The target is polyhydroxyalkanoic acid synthase from Burkholderiales.

Target sequence: MSDVKFSQAHTLGLEKARELAKQWAEDSAKKMGLECKHTEGADQDTITFERMGVNGLMTVTGTSFDLDVKLGMMMKAFKPMIESEIAKNLGRIIDKASGKA

Starting antibody Fv, with heavy (HC) and light (LC) chains each numbered sequentially: VH: DVQLQESGPSLVKPSQTLSLTCSVTGDSITSSAWSWIRKFPGNRLEYMGFVLFDGLTFYNPSLKSRISITRDTSKNQYYLDLNSVTTEDTATYYCANFLKYYWGQGTLVTVSA VL: DIVLTQSPATLSVTPGNSVSLSCRASQSVSKLLHWYQQKSHESPRLLIKYASTLESGIPSRFSGSGSGTDFTLSINSVETEDFGMYFCQQISIFLSTFGGGTKLEIK

This is the structural model for those sequences.
Amino acid sequence: MSDVKFSQAHTLGLEKARELAKQWAEDSAKKMGLECKHTEGADQDTITFERMGVNGLMTVTGTSFDLDVKLGMMMKAFKPMIESEIAKNLGRIIDKASGKA
Amino acid sequence: DVQLQESGPSLVKPSQTLSLTCSVTGDSITSSAWSWIRKFPGNRLEYMGFVLFDGLTFYNPSLKSRISITRDTSKNQYYLDLNSVTTEDTATYYCANFLKYYWGQGTLVTVSA
Amino acid sequence: DIVLTQSPATLSVTPGNSVSLSCRASQSVSKLLHWYQQKSHESPRLLIKYASTLESGIPSRFSGSGSGTDFTLSINSVETEDFGMYFCQQISIFLSTFGGGTKLEIK
Repeated sequence: MSDVKFSQAHTLGLEKARELAKQWAEDSAKKMGLECKHTEGADQDTITFERMGVNGLMTVTGTSFDLDVKLGMMMKAFKPMIESEIAKNLGRIIDKASGKA
Repeated sequence: DVQLQESGPSLVKPSQTLSLTCSVTGDSITSSAWSWIRKFPGNRLEYMGFVLFDGLTFYNPSLKSRISITRDTSKNQYYLDLNSVTTEDTATYYCANFLKYYWGQGTLVTVSA
Repeated sequence: DIVLTQSPATLSVTPGNSVSLSCRASQSVSKLLHWYQQKSHESPRLLIKYASTLESGIPSRFSGSGSGTDFTLSINSVETEDFGMYFCQQISIFLSTFGGGTKLEIK
């Protein structure tokens, strides 16, 4: 089972949400040293990301971002901060795309 | 029984690099996360950055171009380098454990010509 | 950045009386907020972690409450050794920040 689950609804549609997810993944990869792979589909995209101690999957649809993260034992100690950071960073990106400052 | 102790120069000239060492006993720096924090005259605290158990670093964006945090796991020590200092970098510097909240005693570094 | 605003800046109290110190965050930090005491010439000492959990070895006259953006540190029956600076710290994002502090002094 995942250690971190996060879901954020949106009304952007898949193409816009895909672009935001790419941005989020690029920023997260730089910040956390993650390797990311983005797979585009007709109705949804997936982004996998990993490093030692972190394995995650983001599913992007026309109406939602869904994130599941599995943490190795030493990374679990940072779970509350990781959860909070994910929520704020994704929320900020969605707010920016909607025109809010 | 965890103890952190800062060491390094107490006086640094402007434009030089401030270099400090934190010596850790009673815990391994290959666990948890290890921080540098400074307190300015006037009691303002600034979080400078940390190094994780696996060597990944995070730096305060305001210091990003000037700061480096490194470690030597064989000595159980981690280090602060702050480049191109000015008198605004005069502060008491603390090393600290991020998750267990142990702080060193602090070392005052004065930046003065 | 998440800005933490502490009030009041200075609080004068007669020993034996109770006080409350405020920390307000510019955005929600959930319960990811800590309280420290720092006396002159000493390093910060953790009092309360995660908004309300008393650190081992800290007297029970200290307590913390709050969630989201508004947090309070309470000291029942202030003792003379309690005078000094008090800081809040948020750890909800990688860039941790501290409040500006409240000086607790004898009235």

All structures and binding changes here come from a computational model of the interface, not from measurement.

The variant bearing HC D54T, LC S92Y and LC I93W is predicted to hold the target less well than the starting design. HC D54 forms a salt bridge with target R51, which threonine has no charge to sustain. LC S92, with its backbone hydrogen bond to target S84, and LC I93, which lies against target E85, both give way to bulky rings. The variant cannot be placed reliably, so lost charge and crowding are only possible causes.

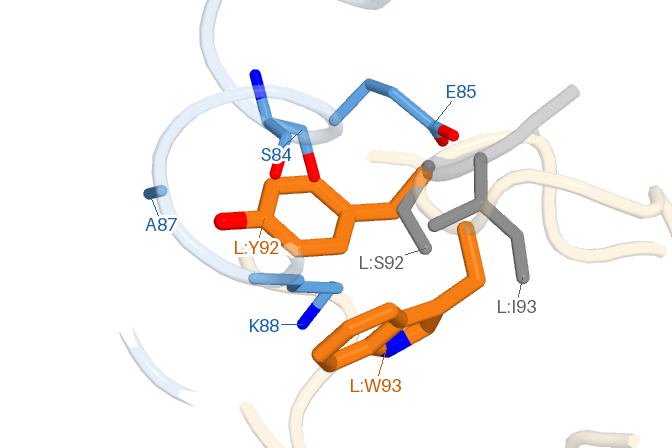
LC S92Y and LC I93W overlaid on the earlier pose, with old side chains gray, new ones orange and target S84, E85 and K88 blue. Dashes in these pictures mark polar contacts in a single prediction; the text counts only contacts that most of the models share.

Consider HC D54A, HC F58W and LC F94I. Relative to the starting design, predicted affinity is lowered, and no dependable complex emerges. Alanine cannot keep the salt bridge, and isoleucine may cover less of target K31, M32 and M81 than the ring of LC F94 does. HC F58 has no steady contact to lose.

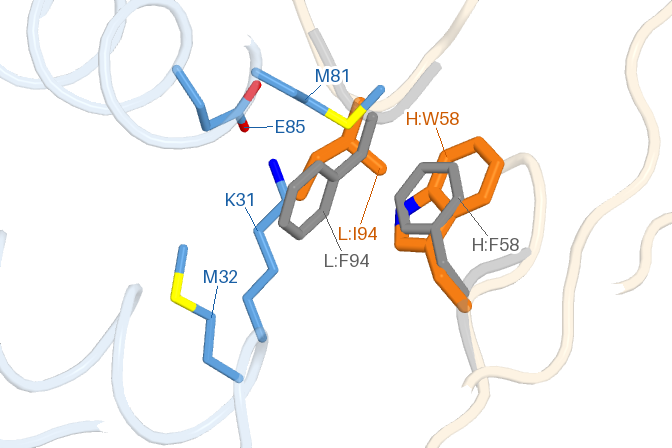
LC F94I and HC F58W overlaid near target K31, M32, M81 and E85.

The HC F50Y variant's computed affinity probably stays level with that of the starting design. The phenylalanine makes no lasting contact, and the tyrosine only grazes target M81. The added hydroxyl seems tolerated but of little use, and it is not kept.

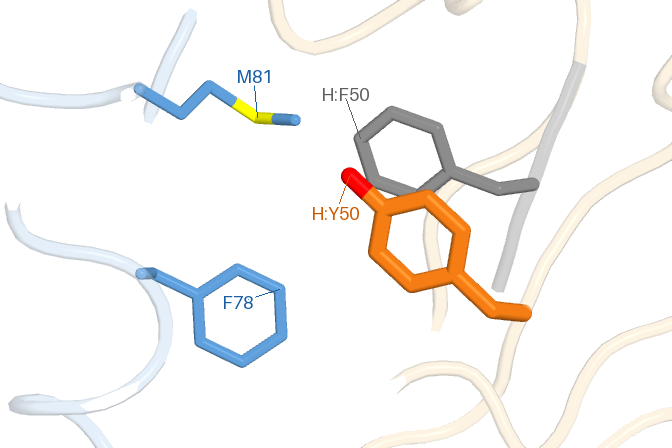
HC F50Y beside target F78 and M81.

In this model, LC I93L appears to leave the binder far better at binding the target. Isoleucine rests against the charged target E85, whereas leucine meets the nonpolar M32. Its neighbours adjust: HC F53 gains target M52, LC Y50 gains P80, and LC I91 gains M81. Backbone hydrogen bonds from LC S28 to target K88 and from LC S92 to S84 disappear, and LC F94 leaves M81. Moving the side chain's branch one carbon outward apparently permits hydrophobic packing worth more than those losses. This variant becomes the working design.

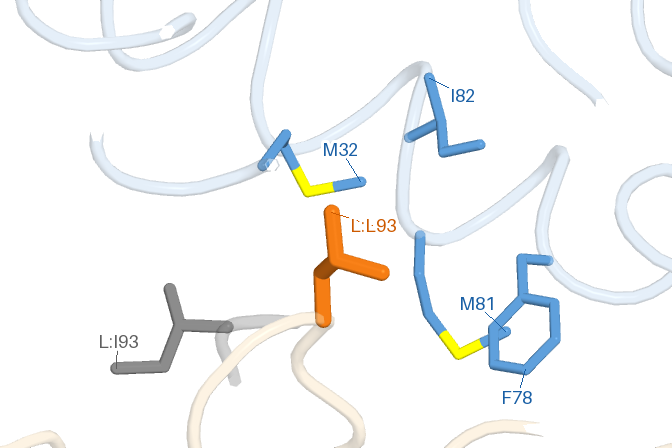
LC I93L among target M32, F78, M81 and I82, with the old binder overlaid on the new pose.

With HC L99M, LC Y50H and LC F94Q, the binder is predicted to stick far worse than the working design. The original residues cover target A77 and F78 (HC L99), P80 (LC Y50), and K31, M32 and E85 (LC F94). The new arrangement is uncertain, but more polar side chains at the two LC sites plausibly weaken the packing.

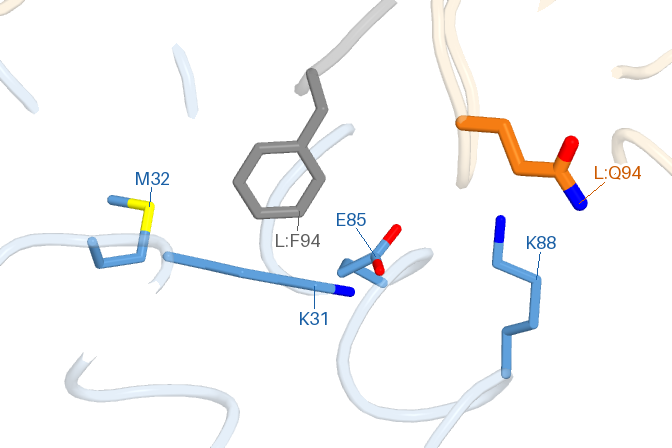
LC F94Q overlaid near target K31, M32, E85 and K88.

Take HC A33M, LC I91F and LC F94Y. Modelled affinity falls sharply, and the binder finds no convincing position. HC A33 sits against target F78 and LC I91 against M81, so larger residues may overfill these sites. The tyrosine also adds a hydroxyl to the ring that meets target M32.

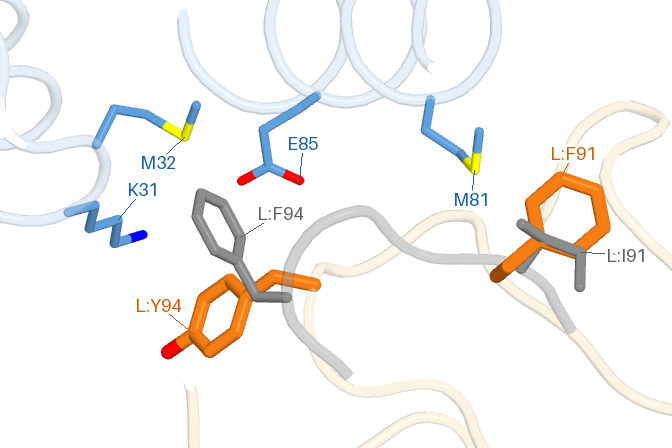
LC F94Y and LC I91F overlaid near target K31, M32, M81 and E85.

For the variant with HC F53W, LC L32H and LC I91L, predicted affinity probably sinks far below that of the working design. HC F53 nestles among target M52, M74 and M75, while LC L32 covers P80 and LC I91 covers M81. Tryptophan may be too large or histidine too polar, though no trustworthy structure is available to decide.

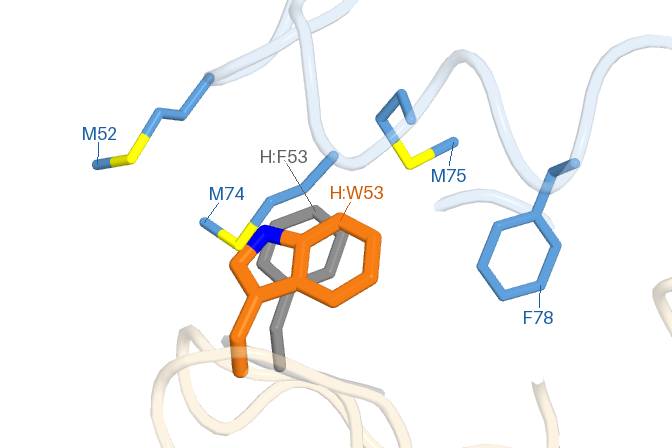
HC F53W with target M52, M74, M75 and F78.

In the model, HC L52I, HC D54S and LC I91R appear to make a much poorer binder, with no settled placement. HC L52, which contacts target F78, changes only in shape. Likelier causes are that serine gives up the salt bridge to target R51 and that arginine brings a charge to the nonpolar contact with M81.

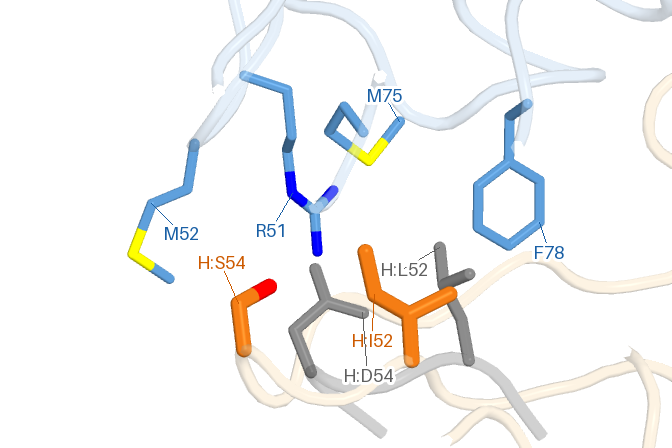
HC L52I and HC D54S with target R51, M52, M75 and F78.

The binder bearing HC L52I, HC F53M and LC I91P is expected to stick about as well as the working design, which is retained. HC I52 keeps target F78, suggesting that this mutation is not the previous variant's main problem. HC M53 keeps target M74 and exchanges M52 and M75 for F78. LC P91 only brushes target M81, but LC L32 now reaches it and LC L93 reaches F78, perhaps in compensation.

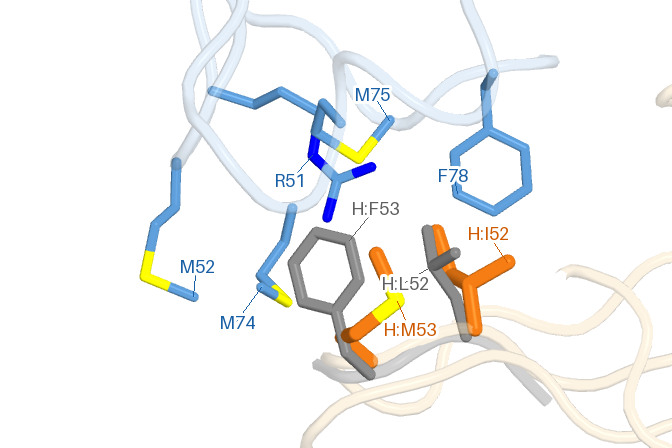
HC F53M and HC L52I with target M52, M74, M75 and F78.

Consider HC I29V, HC L56S and LC L93F. Predicted affinity is greatly reduced, and the bound geometry is unresolved. HC I29 has no stable contact, but both leucines lie against target M32. Serine probably offers that methionine too little nonpolar surface, and phenylalanine may not fit where leucine does.

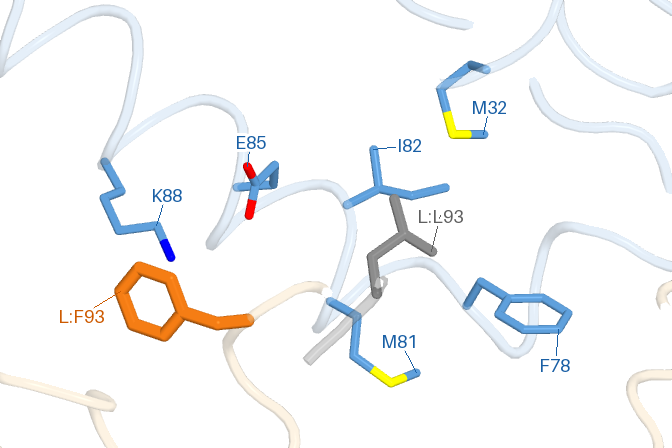
LC L93F overlaid near target M32, F78, M81 and I82.

With HC S31R, LC Y50H and LC I91V, computed affinity probably stays level, and the working design is unchanged. HC R31 skims target M74 just as serine does. LC H50 lets go of target P80, while LC V91 still holds M81, now joined by LC L32. The tyrosine's contact with P80 thus seems dispensable in this setting.

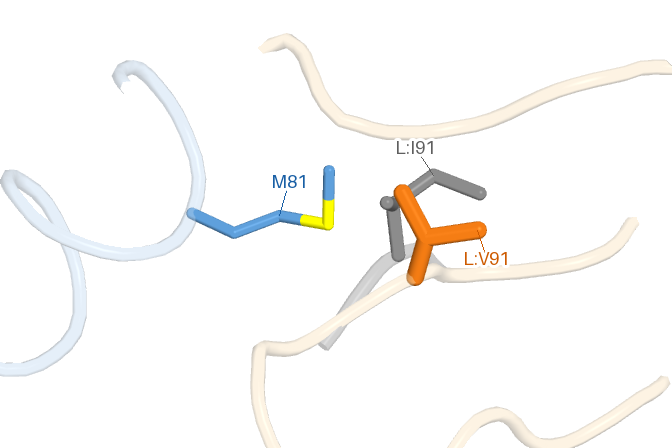
LC I91V beside target M81.

In this model, HC I29V, HC F50Y and LC I91V appear to improve binding, and all three enter the working design. HC V29 still has no steady contact, HC Y50 lightly touches target F78, and LC V91 keeps M81. In addition, LC L32 gains target M81 and LC L93 gains F78. The smaller valine may let its neighbours close in. However, the same gains occur in an earlier variant without benefit, so the contacts do not fully explain the result.

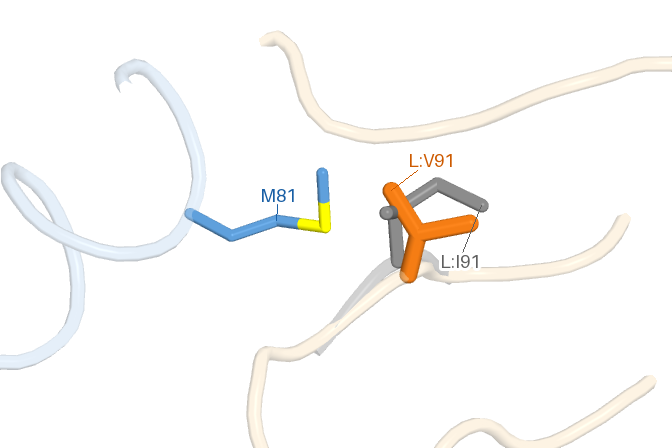
LC I91V and the side chain of target M81.

The binder carrying HC L99W, LC L32V and LC V91A is predicted to grip far less well than the working design. Tryptophan may crowd target A77 and F78, where HC L99 fits, while shortening both LC residues could uncover P80 and M81. These remain inferences, since the variant has no reliable pose.

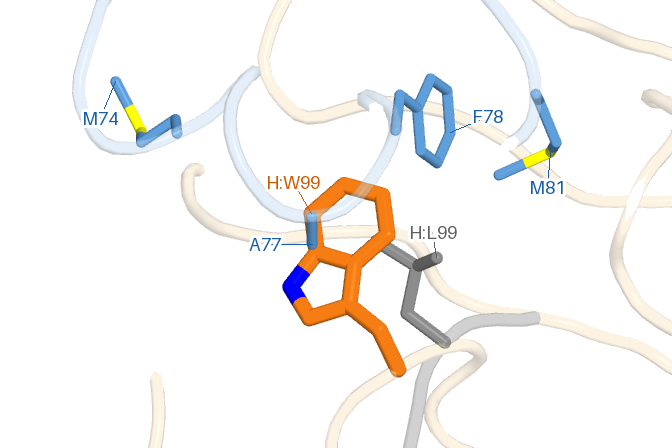
HC L99W with target M74, A77, F78 and M81.

Take HC S31E, HC T57P and LC L95H. Modelled affinity is raised, and the working design adopts all three. Where serine scarcely reaches target M74, HC E31 lies against it, presumably through its methylene groups. Neither of the other positions contacts the target steadily, before or after. They might act through loop shape, so the gain cannot be assigned to glutamate alone.

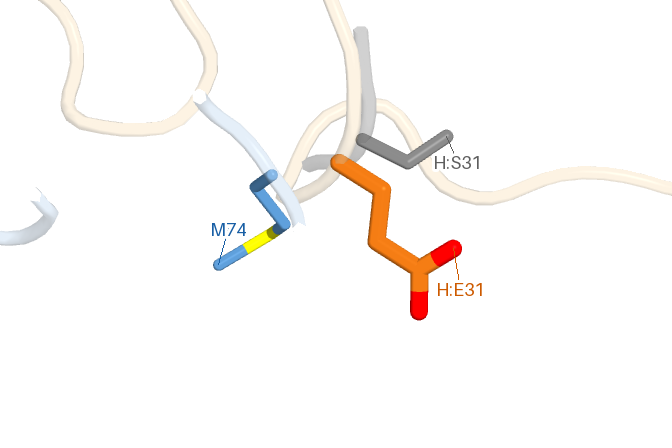
HC S31E beside target M74.

For HC Y50E, LC S92N and LC F94Y, predicted affinity probably drops far below that of the working design, and the new contacts cannot be established. HC Y50 by now rests on target F78, where a carboxylate would be a poor substitute for a ring. LC S92 only grazes target M81. LC F94Y again alters the ring against target K31, M32 and E85, though it is never tested alone.

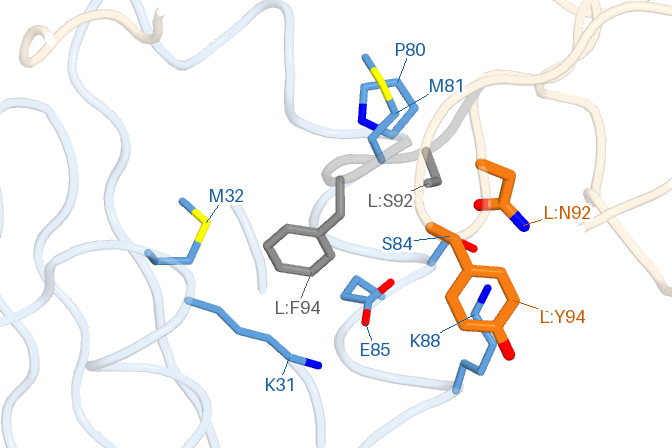
LC F94Y and LC S92N overlaid near target K31, M32, M81 and E85.

In the model, HC F53I, HC D54N and LC Y50F appear to leave binding much weaker, with no well-defined complex. Isoleucine may not span target M52, M74 and M75 as phenylalanine does, and asparagine lacks the charge that pairs with R51. LC Y50F preserves the ring that meets target P80 and seems the mildest change.

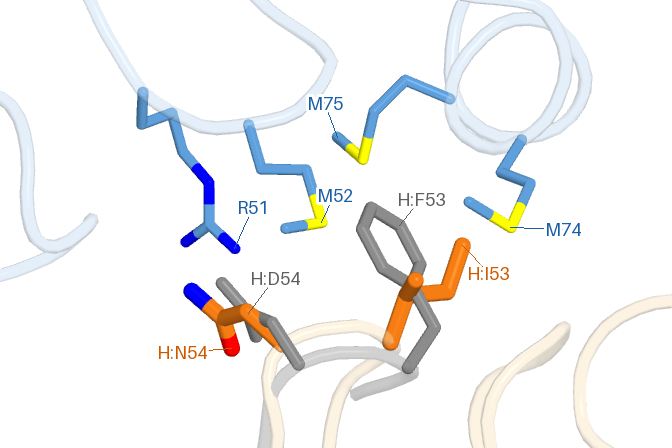
HC F53I and HC D54N overlaid near target R51, M52, M74 and M75.

The best design overall carries HC I29V, S31E, F50Y and T57P, together with LC I91V, I93L and L95H. It is predicted to bind far better than the start, with moderate confidence in its modelled interface.

Final sequence: VH: DVQLQESGPSLVKPSQTLSLTCSVTGDSVTESAWSWIRKFPGNRLEYMGYVLFDGLPFYNPSLKSRISITRDTSKNQYYLDLNSVTTEDTATYYCANFLKYYWGQGTLVTVSA VL: DIVLTQSPATLSVTPGNSVSLSCRASQSVSKLLHWYQQKSHESPRLLIKYASTLESGIPSRFSGSGSGTDFTLSINSVETEDFGMYFCQQVSLFHSTFGGGTKLEIK

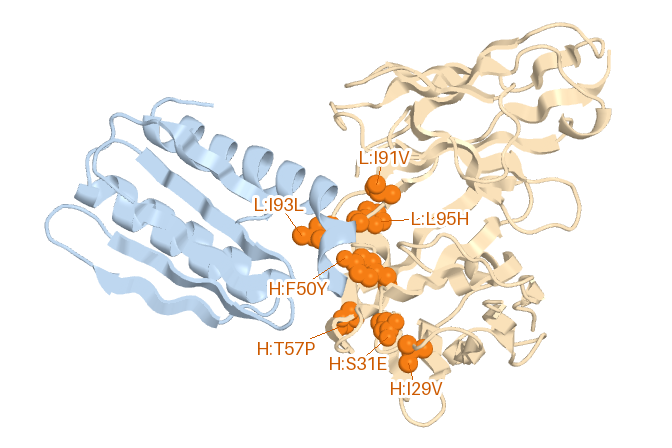
The final complex, with the target pale blue, the binder pale orange and the mutated side chains as orange spheres.

The predictions favor closely fitted nonpolar side chains over this target's methionine-rich surface. Target F78 is surrounded by HC Y50, L52, F98 and L99, and target M81 by HC F98, LC L32 and LC V91. Leucine at LC 93, the only mutation to bring a gain on its own, spans target M32, F78 and I82. HC L56, HC F58 and LC F94 also cover M32. HC F53 meets target M52, M74 and M75, with HC E31 also against M74, and HC D54 supplies a negative charge for target R51.

The model tolerates some modest hydrophobic exchanges, such as isoleucine at HC 52 with methionine at HC 53, and accepts compact valine or proline at LC 91. Every variant that replaces HC D54, HC L99, LC L32 or LC F94 has weaker predicted binding, although always alongside other mutations. The predictions therefore favor keeping those residues, and avoiding both added bulk and polar replacements in the hydrophobic core of the interface.